How does an antibody grip a patch of protein rich in negative charge? Carboxylates give up their water reluctantly, and the site here, on the ACT domain of D-3-phosphoglycerate dehydrogenase from Methanocaldococcus jannaschii, spreads several across its helices, beside short loops. Nothing has been assayed: every structure and every effect on binding is a model's prediction.

Target: LAIIKHIDRPGTIGRVCITLGDYGINIASMQVGRKEPGGESVMLLNLDHTVPEEVIEKIKEIPNIKDVAVINL

Starting antibody Fv: VH: QVQLVQSGAEVKKPGSSVKVSCKASGGSFSKYAYSWVRQAPGQGLEWMGGILLIYGTINYAQKFQGRVTITADESTSTAYMELSSLRSEDTAVYYCARGNGDYSPGGGFGVWGQGTMVTVSS VL: QSVLTQPPSVSGAPGQRVTISCTGGNSNIWRKGFAHWYQQLPGAAPKLLIYGNKKRPSGVPDRFSGSQSGTSASLAITGLQADDEADYYCQSYDYPRRVGFFGGGTQLTVL

Predicted complex (target, then binder):
């Protein structure tokens, strides 16, 4: 499970998904909740694999990403 | 601090198998990836395969597919590499290496074992 | 297949700067992966110098640096010293295929 806090801007979700795909991480499901248009939003991603530390760092470099937390169950 | 300690040097005949151990100490074993890398005398480094312990996921270089078996024993914090059908060109130093970073098979190898010389002679 | 190409040898005088290149077959190898660099002194196990293209592990002097652009990654060594004489390897990982691979190595001679 990945929890990604971000600003609701065009292309941010897409860039996260492309990054995960480039590193061989399949997304099983995604939910996006936003408080207000153009404001803070949260992605909840169920992933087939845990996210390597270096890939977490890569996601944090994406514009409008505020925080990334990965929970391994 | 993490250390990887490998089993001792071995001399083998062609056609036999060798199993090299790599015991990790000083840290969590189960969140890391462990890889096996060999180096023939005077030659470069060659990645053989690795295991990502959280899922038990094992991958091999195509060259060794079918001859190499990588395993781990979490109760002893030990990774193993077994190479079968040995040939003279398998004479090399065999290293184990731990991935750099949590759950990271691709973040580089931050910790290396001392190496195990395996000599295959007829 | 991913092939990393390094020059077989480089040389430099003490105090000089040298670079070692590591070229992939296409630019996607570096866009979708990371370059890592290792020093191997004679008779020793490899030692990680640079990971994630440009990060230095604790204890590695800042005269070692890494960069990546296009199809190539580079290791730069400034203030060259006699004890830098060693073999240097680049390495990366193909995340979709889950396999690692090394360059052929570069022998650095300090003149």
């Amino acid at each position: 499970l990945a929890i990604i806090k971000h600003i609701d801007r065009p292309g941010t979700i897409g860039r996260v998904c492309i990054t995960l795909g480039d590193y061989g991480i399949n997304i099983a499901s995604m939910q996006v909740g936003r408080k207000e248009p153009g404001g803070e939003s949260v992605m909840l991603l169920n992933l087939d694999h845990t996210v390597p530390e270096e890939v977490i760092e890569k996601i944090k470099e994406i514009p409008n990403i505020k925080d990334v937390a990965v929970i391994n169950l | 601090q993490v250390q990887l300690v490998q089993s001792g040097a071995e001399v083998k005949k062609p056609g036999s198998s060798v199993k090299v151990s790599c015991k990790a100490s000083g840290g969590s074993f189960s969140k890391y990836a462990y890889s096996w890398v060999r180096q023939a005398p005077g030659q470069g480094l060659e990645w053989m395969g690795g295991i990502l312990l959280i899922y038990g996921t094992i991958n091999y270089a195509q060259k060794f597919q079918g001859r190499v078996t990588i395993t781990a024993d979490e109760s002893t914090s030990t990774a193993y590499m077994e190479l079968s059908s040995l040939r003279s060109e398998d004479t090399a130093v065999y290293y184990c290496a731990r991935g750099n970073g949590d759950y990271s098979p691709g973040g580089g190898f931050g910790v290396w074992g001392q190496g195990t010389m395996v000599t295959v002679s007829s | 297949q991913s092939v990393l190409t390094q020059p077989p040898s480089v040389s430099g005088a003490p105090g000089q700067r040298v670079t070692i290149s590591c070229t992939g077959g296409n630019s996607n190898i570096w866009r979708k992966g990371f370059a890592h660099w290792y020093q191997q002194l004679p008779g020793a196990a490899p030692k990680l110098l640079i990971y994630g293209n440009k990060k230095r592990p604790s204890g590695v002097p800042d005269r070692f640096s890494g960069s990546q652009s296009g199809t190539s990654a580079s290791l730069a060594i400034t203030g060259l010293q006699a004890d830098d004489e060693a073999d240097y390897y680049c390495q990366s990982y193909d995340y979709p295929r889950r396999v690692g691979f090394f360059g052929g190595g570069t022998q650095l001679t300090v003149l």

H: and L: mark the binder's heavy and light chains, each numbered sequentially; unprefixed residues belong to the target. The baseline is the best design so far.

Problem: Is the predicted effect of H:Ser104 to Thr on affinity positive, negative, or null?

Solution: Negative. This CDR-H3 serine hydrogen-bonds to Glu54. Threonine keeps the hydroxyl, yet the variant cannot be placed reliably, so perhaps its extra methyl crowds the loop. Serine stays.

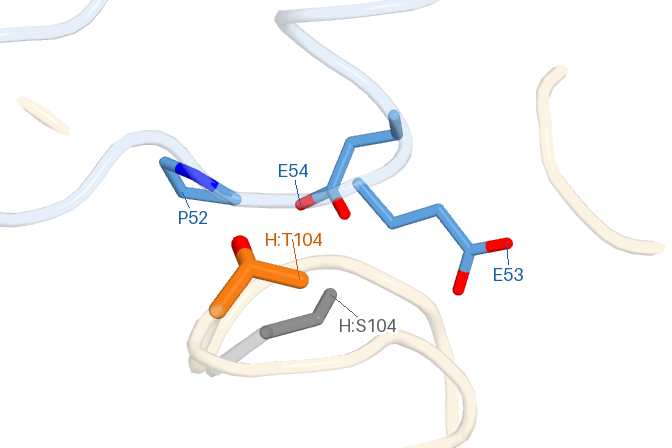
H:Ser104 to Thr, overlaid on the earlier pose near Pro52, Glu53 and Glu54, with the old side chain gray, the new orange and target residues blue. These views use one predicted model apiece and draw its polar contacts as dashes; only those that persist from model to model count as bonds in the text.

Problem: Would H:Asp102 to Glu be expected to disrupt binding?

Solution: No, it enhances predicted binding. The CDR-H3 aspartate hydrogen-bonds to Glu53 through its backbone but brings two negative charges together. Glutamate makes no lasting contact, and H:Tyr55 and H:Gly107 each lose one. Relief of repulsion plausibly outweighs these losses. This variant becomes the baseline.

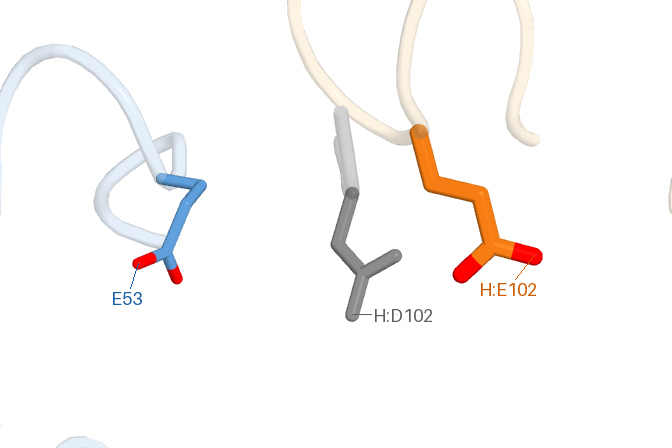
H:Asp102 to Glu, beside Glu53.

Problem: Is a variant combining H:Gly101 to Arg, H:Tyr103 to Asn and L:Pro96 to His likely to gain or lose affinity?

Solution: Likely to gain. In CDR-H3, arginine forms salt bridges with Glu53 and Glu57 where glycine offered nothing, and asparagine rests on Thr50 as tyrosine did. In CDR-L3, proline's packing on Asp22 gives way to histidine's hydrogen bonds with the Gly21 and Asp22 backbone. H:Glu102 also bonds to Glu53 through its backbone. No mutation can be credited alone; all three carry forward.

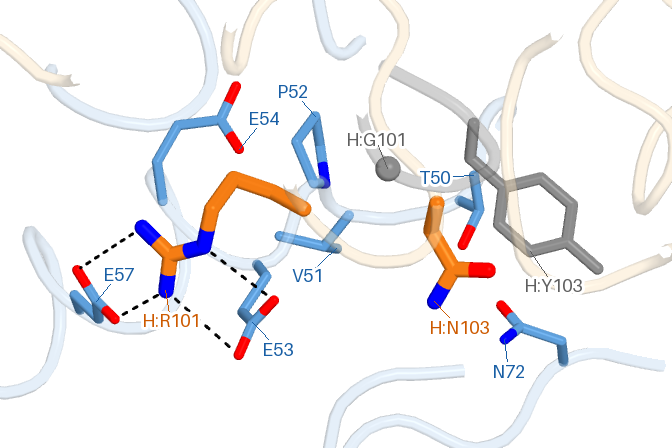
H:Gly101 to Arg and H:Tyr103 to Asn, near Thr50, Glu53 and Glu57.

Problem: Tighter or looser predicted binding after H:Gly106 to Leu?

Solution: Much looser. This CDR-H3 glycine only grazes Glu54, and with leucine no dependable complex emerges. The loop may need glycine's flexibility or the space it leaves, so glycine remains.

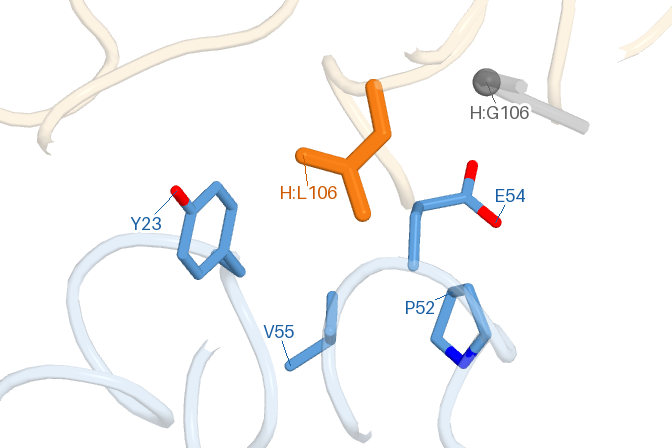
H:Gly106 to Leu, among Tyr23, Pro52, Glu54 and Val55.

Problem: If the baseline acquires H:Leu52 to Thr, which way would modelled binding move?

Solution: Downward, most likely. The CDR-H2 leucine brushes His49 and Thr50; the shorter threonine holds neither. H:Tyr55 gains a hydrogen bond to His49, but H:Glu102 loses its bond to the Glu53 backbone. Leucine, which may support its neighbours, is kept.

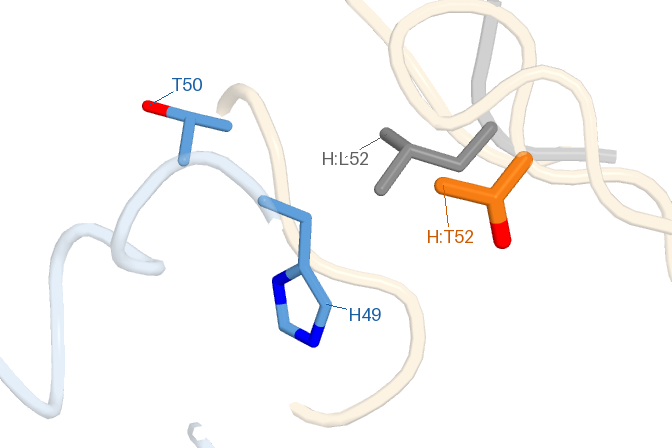
H:Leu52 to Thr, near His49 and Thr50.

Problem: After H:Tyr55 to Glu, is the antibody predicted to bind more or less avidly?

Solution: More avidly, it seems. At this CDR-H2 position, glutamate preserves tyrosine's packing on His49 and Thr50 and adds hydrogen bonds to His49 and the Thr50 backbone. That loop offers donors, which probably explains why an acid suits it. Although L:Arg31 loses its salt bridge with Asp22, the mutation joins the baseline.

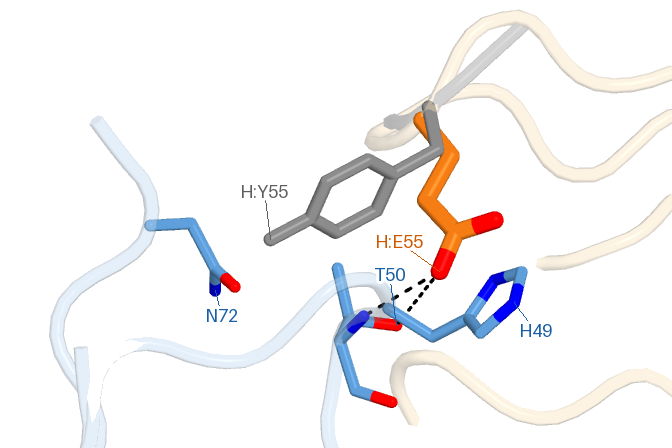
H:Tyr55 to Glu, with His49, Thr50 and Asn72.

Problem: Is the computed effect of H:Gly106 to Gln positive, negative, or null?

Solution: Strongly negative, so the baseline stands. Glutamine could in principle hydrogen-bond to Glu54, which glycine merely skims, but the model finds no convincing arrangement. Leucine's greasiness is evidently not the whole problem here.

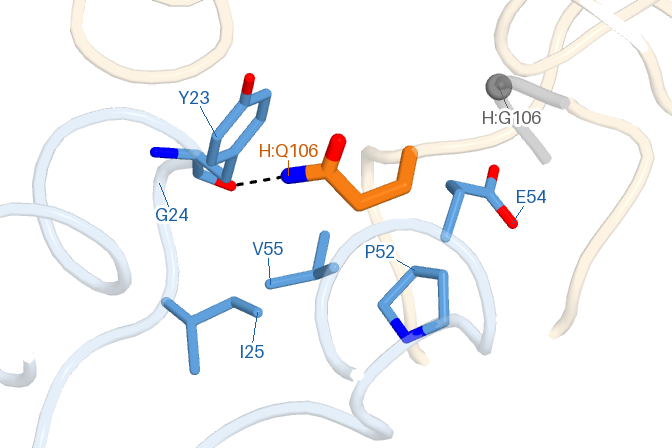
H:Gly106 to Gln, near Tyr23, Gly24, Pro52 and Glu54.

Problem: Would H:Ile54 to Leu disrupt predicted binding?

Solution: No, it looks undisturbed. Both isomers lie against Thr50 and Asn72 from CDR-H2, suggesting that the branch point matters little. With nothing gained, isoleucine stays.

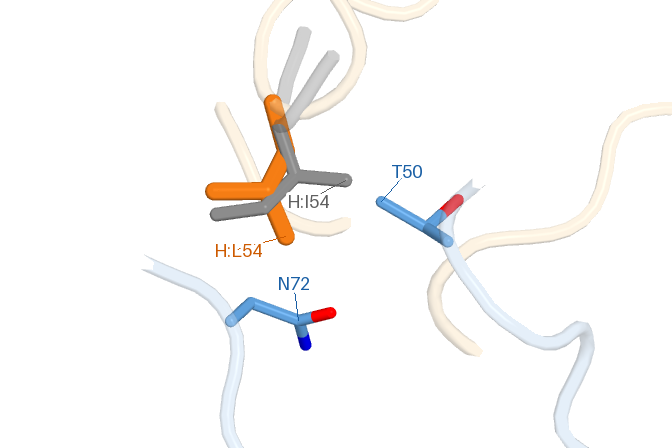
H:Ile54 to Leu, beside Thr50 and Asn72.

Problem: Is a variant with H:Arg101 to Ile, L:Lys55 to Met and L:Tyr95 to Phe likely to gain or lose affinity?

Solution: Likely to lose a great deal, and it is dropped. The mutations remove arginine's pairing with Glu53 and Glu57, the CDR-L2 lysine's salt bridge with Glu57, and the CDR-L3 hydroxyl that bonds to Glu54. The binding mode becomes uncertain. Stranded carboxylates are a plausible cause, though the blame cannot be divided.

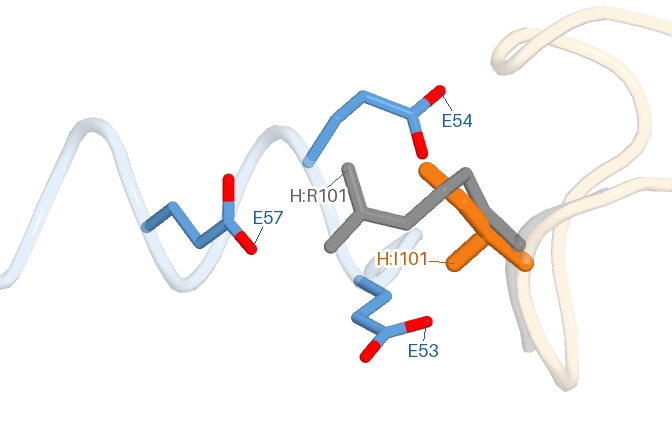
H:Arg101 to Ile, overlaid on the earlier pose near Glu53, Glu54 and Glu57.

Problem: Tighter or looser modelled binding after H:Arg101 to Val, H:Gly107 to Thr and L:Tyr95 to Gln?

Solution: Far looser, with no trustworthy structure. Valine cannot form salt bridges, glutamine lacks the ring that meets Tyr23, and threonine adds bulk where a CDR-H3 glycine passes Glu54. Any of these could be responsible, and none is kept.

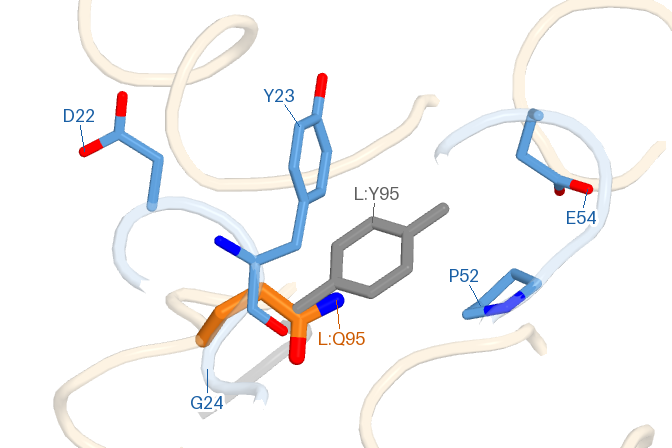
L:Tyr95 to Gln, near Asp22, Tyr23 and Glu54.

Problem: If the baseline acquires H:Glu102 to Asp, L:Phe34 to Ala and L:Tyr95 to Phe, where would predicted binding go?

Solution: Sharply downward. Aspartate again puts like charge beside Glu53. Alanine in CDR-L1 gives up the ring's contacts with Tyr23, Glu54 and Lys58, while L:Phe95 still meets Tyr23 but cannot hydrogen-bond to Glu54. L:Arg31 regains Asp22, apparently too little to offset the combination, which is discarded.

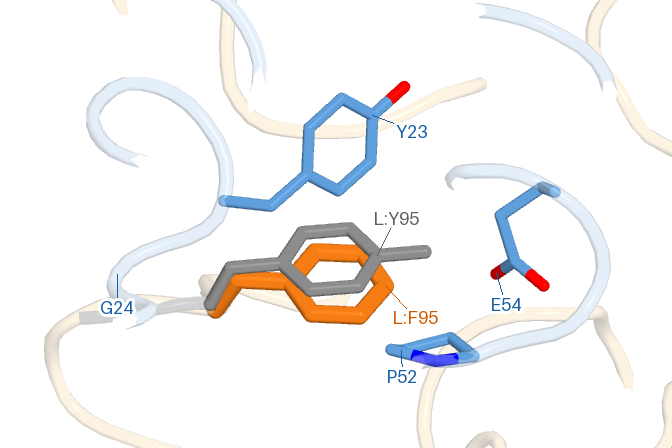
L:Tyr95 to Phe, with Tyr23, Pro52 and Glu54.

Problem: After L:Arg98 to Ser, should the model show more or less avid binding?

Solution: Less avid, it seems. Arginine extends from CDR-L3 to lie against His49 and hydrogen-bond to it and the Gly24 backbone. Serine keeps none of this, presumably for lack of reach. Arginine is retained.

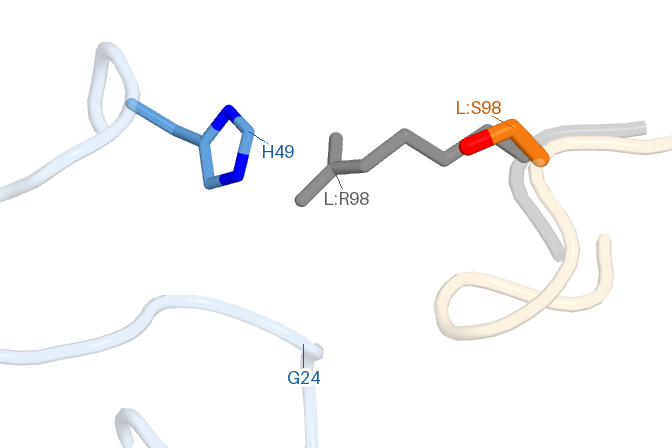
L:Arg98 to Ser, near Gly24 and His49.

Problem: Is the predicted effect of L:Tyr95 to Leu positive, negative, or null?

Solution: Strongly negative. Leucine supplies neither an aromatic face for Tyr23 nor a hydroxyl for Glu54, and the docking becomes unreliable. This lone mutation shows that the tyrosine matters, without separating its two roles. It stays.

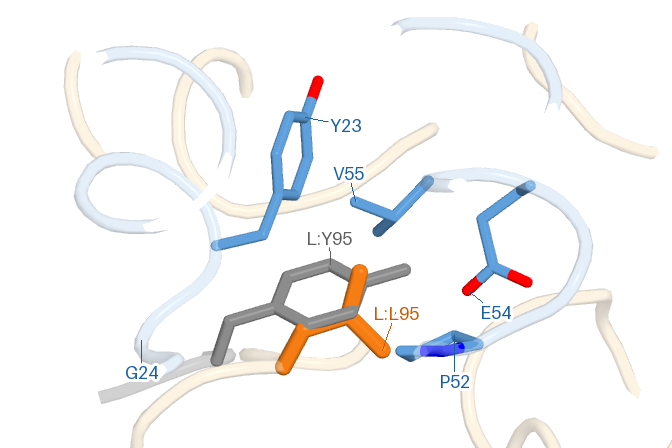
L:Tyr95 to Leu, overlaid on the earlier pose near Tyr23, Pro52 and Glu54.

Problem: Would H:Ile54 to Phe be expected to disrupt binding?

Solution: Yes, severely. Phenylalanine loses isoleucine's hold on Thr50 and Asn72, and neighbouring H:Glu55 loses His49 and its bond to Thr50. New contacts from H:Pro105 and L:Arg31 suggest a shifted binder. Since leucine fits, the ring is probably too bulky, and it is rejected.

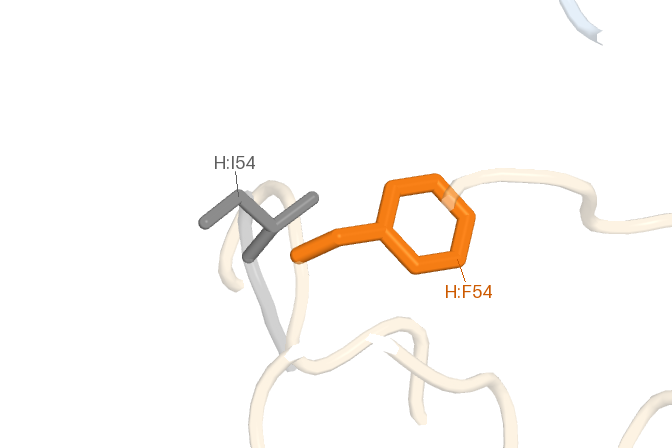
H:Ile54 to Phe, with the earlier binder overlaid on the new pose.

Problem: Is the L:Lys32 to Tyr variant likely to gain or lose affinity?

Solution: Likely neither. This CDR-L1 position still leans on Asp22, trading its salt bridge for a hydrogen bond from its backbone to Tyr23. The charge pair appears replaceable, but the baseline keeps lysine.

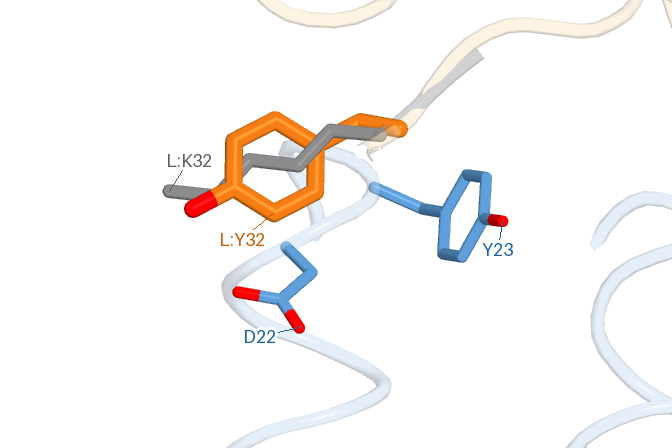
L:Lys32 to Tyr, beside Asp22 and Tyr23.

Problem: Tighter or looser computed binding after H:Gly106 to Tyr?

Solution: Looser, though less drastically than with leucine or glutamine, so size alone is no explanation. Tyrosine nestles against Tyr23 and Pro52 and hydrogen-bonds to the Tyr23 backbone. However, L:Tyr95 loses its bond to Glu54, and L:His96 loses Gly21 and Gly24. The new contacts seem to cost more than they bring, and glycine stays.

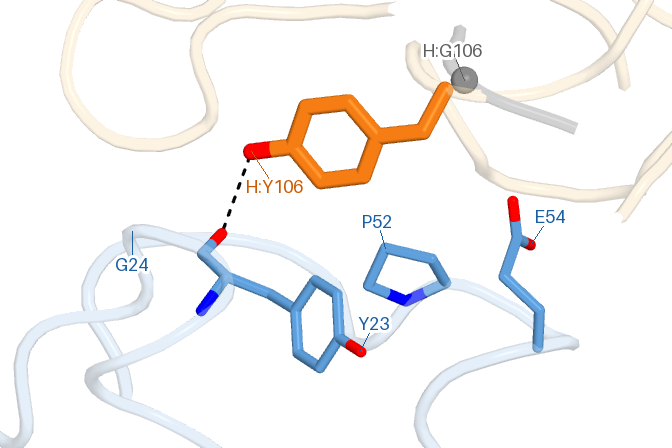
H:Gly106 to Tyr, among Tyr23, Gly24, Pro52 and Glu54.

The best design therefore carries H:Tyr55 to Glu, H:Gly101 to Arg, H:Asp102 to Glu, H:Tyr103 to Asn and L:Pro96 to His. It is predicted to bind far better than the start, with moderate confidence in its interface.

Final sequence: VH: QVQLVQSGAEVKKPGSSVKVSCKASGGSFSKYAYSWVRQAPGQGLEWMGGILLIEGTINYAQKFQGRVTITADESTSTAYMELSSLRSEDTAVYYCARGNRENSPGGGFGVWGQGTMVTVSS VL: QSVLTQPPSVSGAPGQRVTISCTGGNSNIWRKGFAHWYQQLPGAAPKLLIYGNKKRPSGVPDRFSGSQSGTSASLAITGLQADDEADYYCQSYDYHRRVGFFGGGTQLTVL

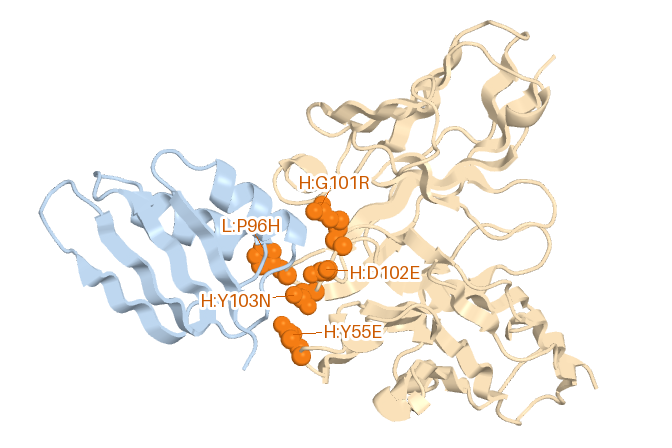
The final complex, with the target pale blue, the binder pale orange and the mutated side chains as orange spheres.

The predictions favor meeting the acidic helix with positive charges and hydroxyls: H:Arg101 and L:Lys55 toward Glu53 and Glu57, though neither is tested alone, and H:Ser104 and L:Tyr95 toward Glu54. Around Tyr23 they favor the aromatic rings of L:Tyr95 and L:Phe34. The His49 and Thr50 loop suits the hydrogen bonding of H:Glu55 and the long L:Arg98, flanked by aliphatic residues at H:52 and H:54. L:His96 meets the backbone near Gly21, while L:32 accepts lysine or tyrosine.

They disfavor aspartate at H:102 beside Glu53, replacing H:Gly106, adding a methyl at H:104, putting a ring at H:54, and shortening H:Leu52 or L:Arg98.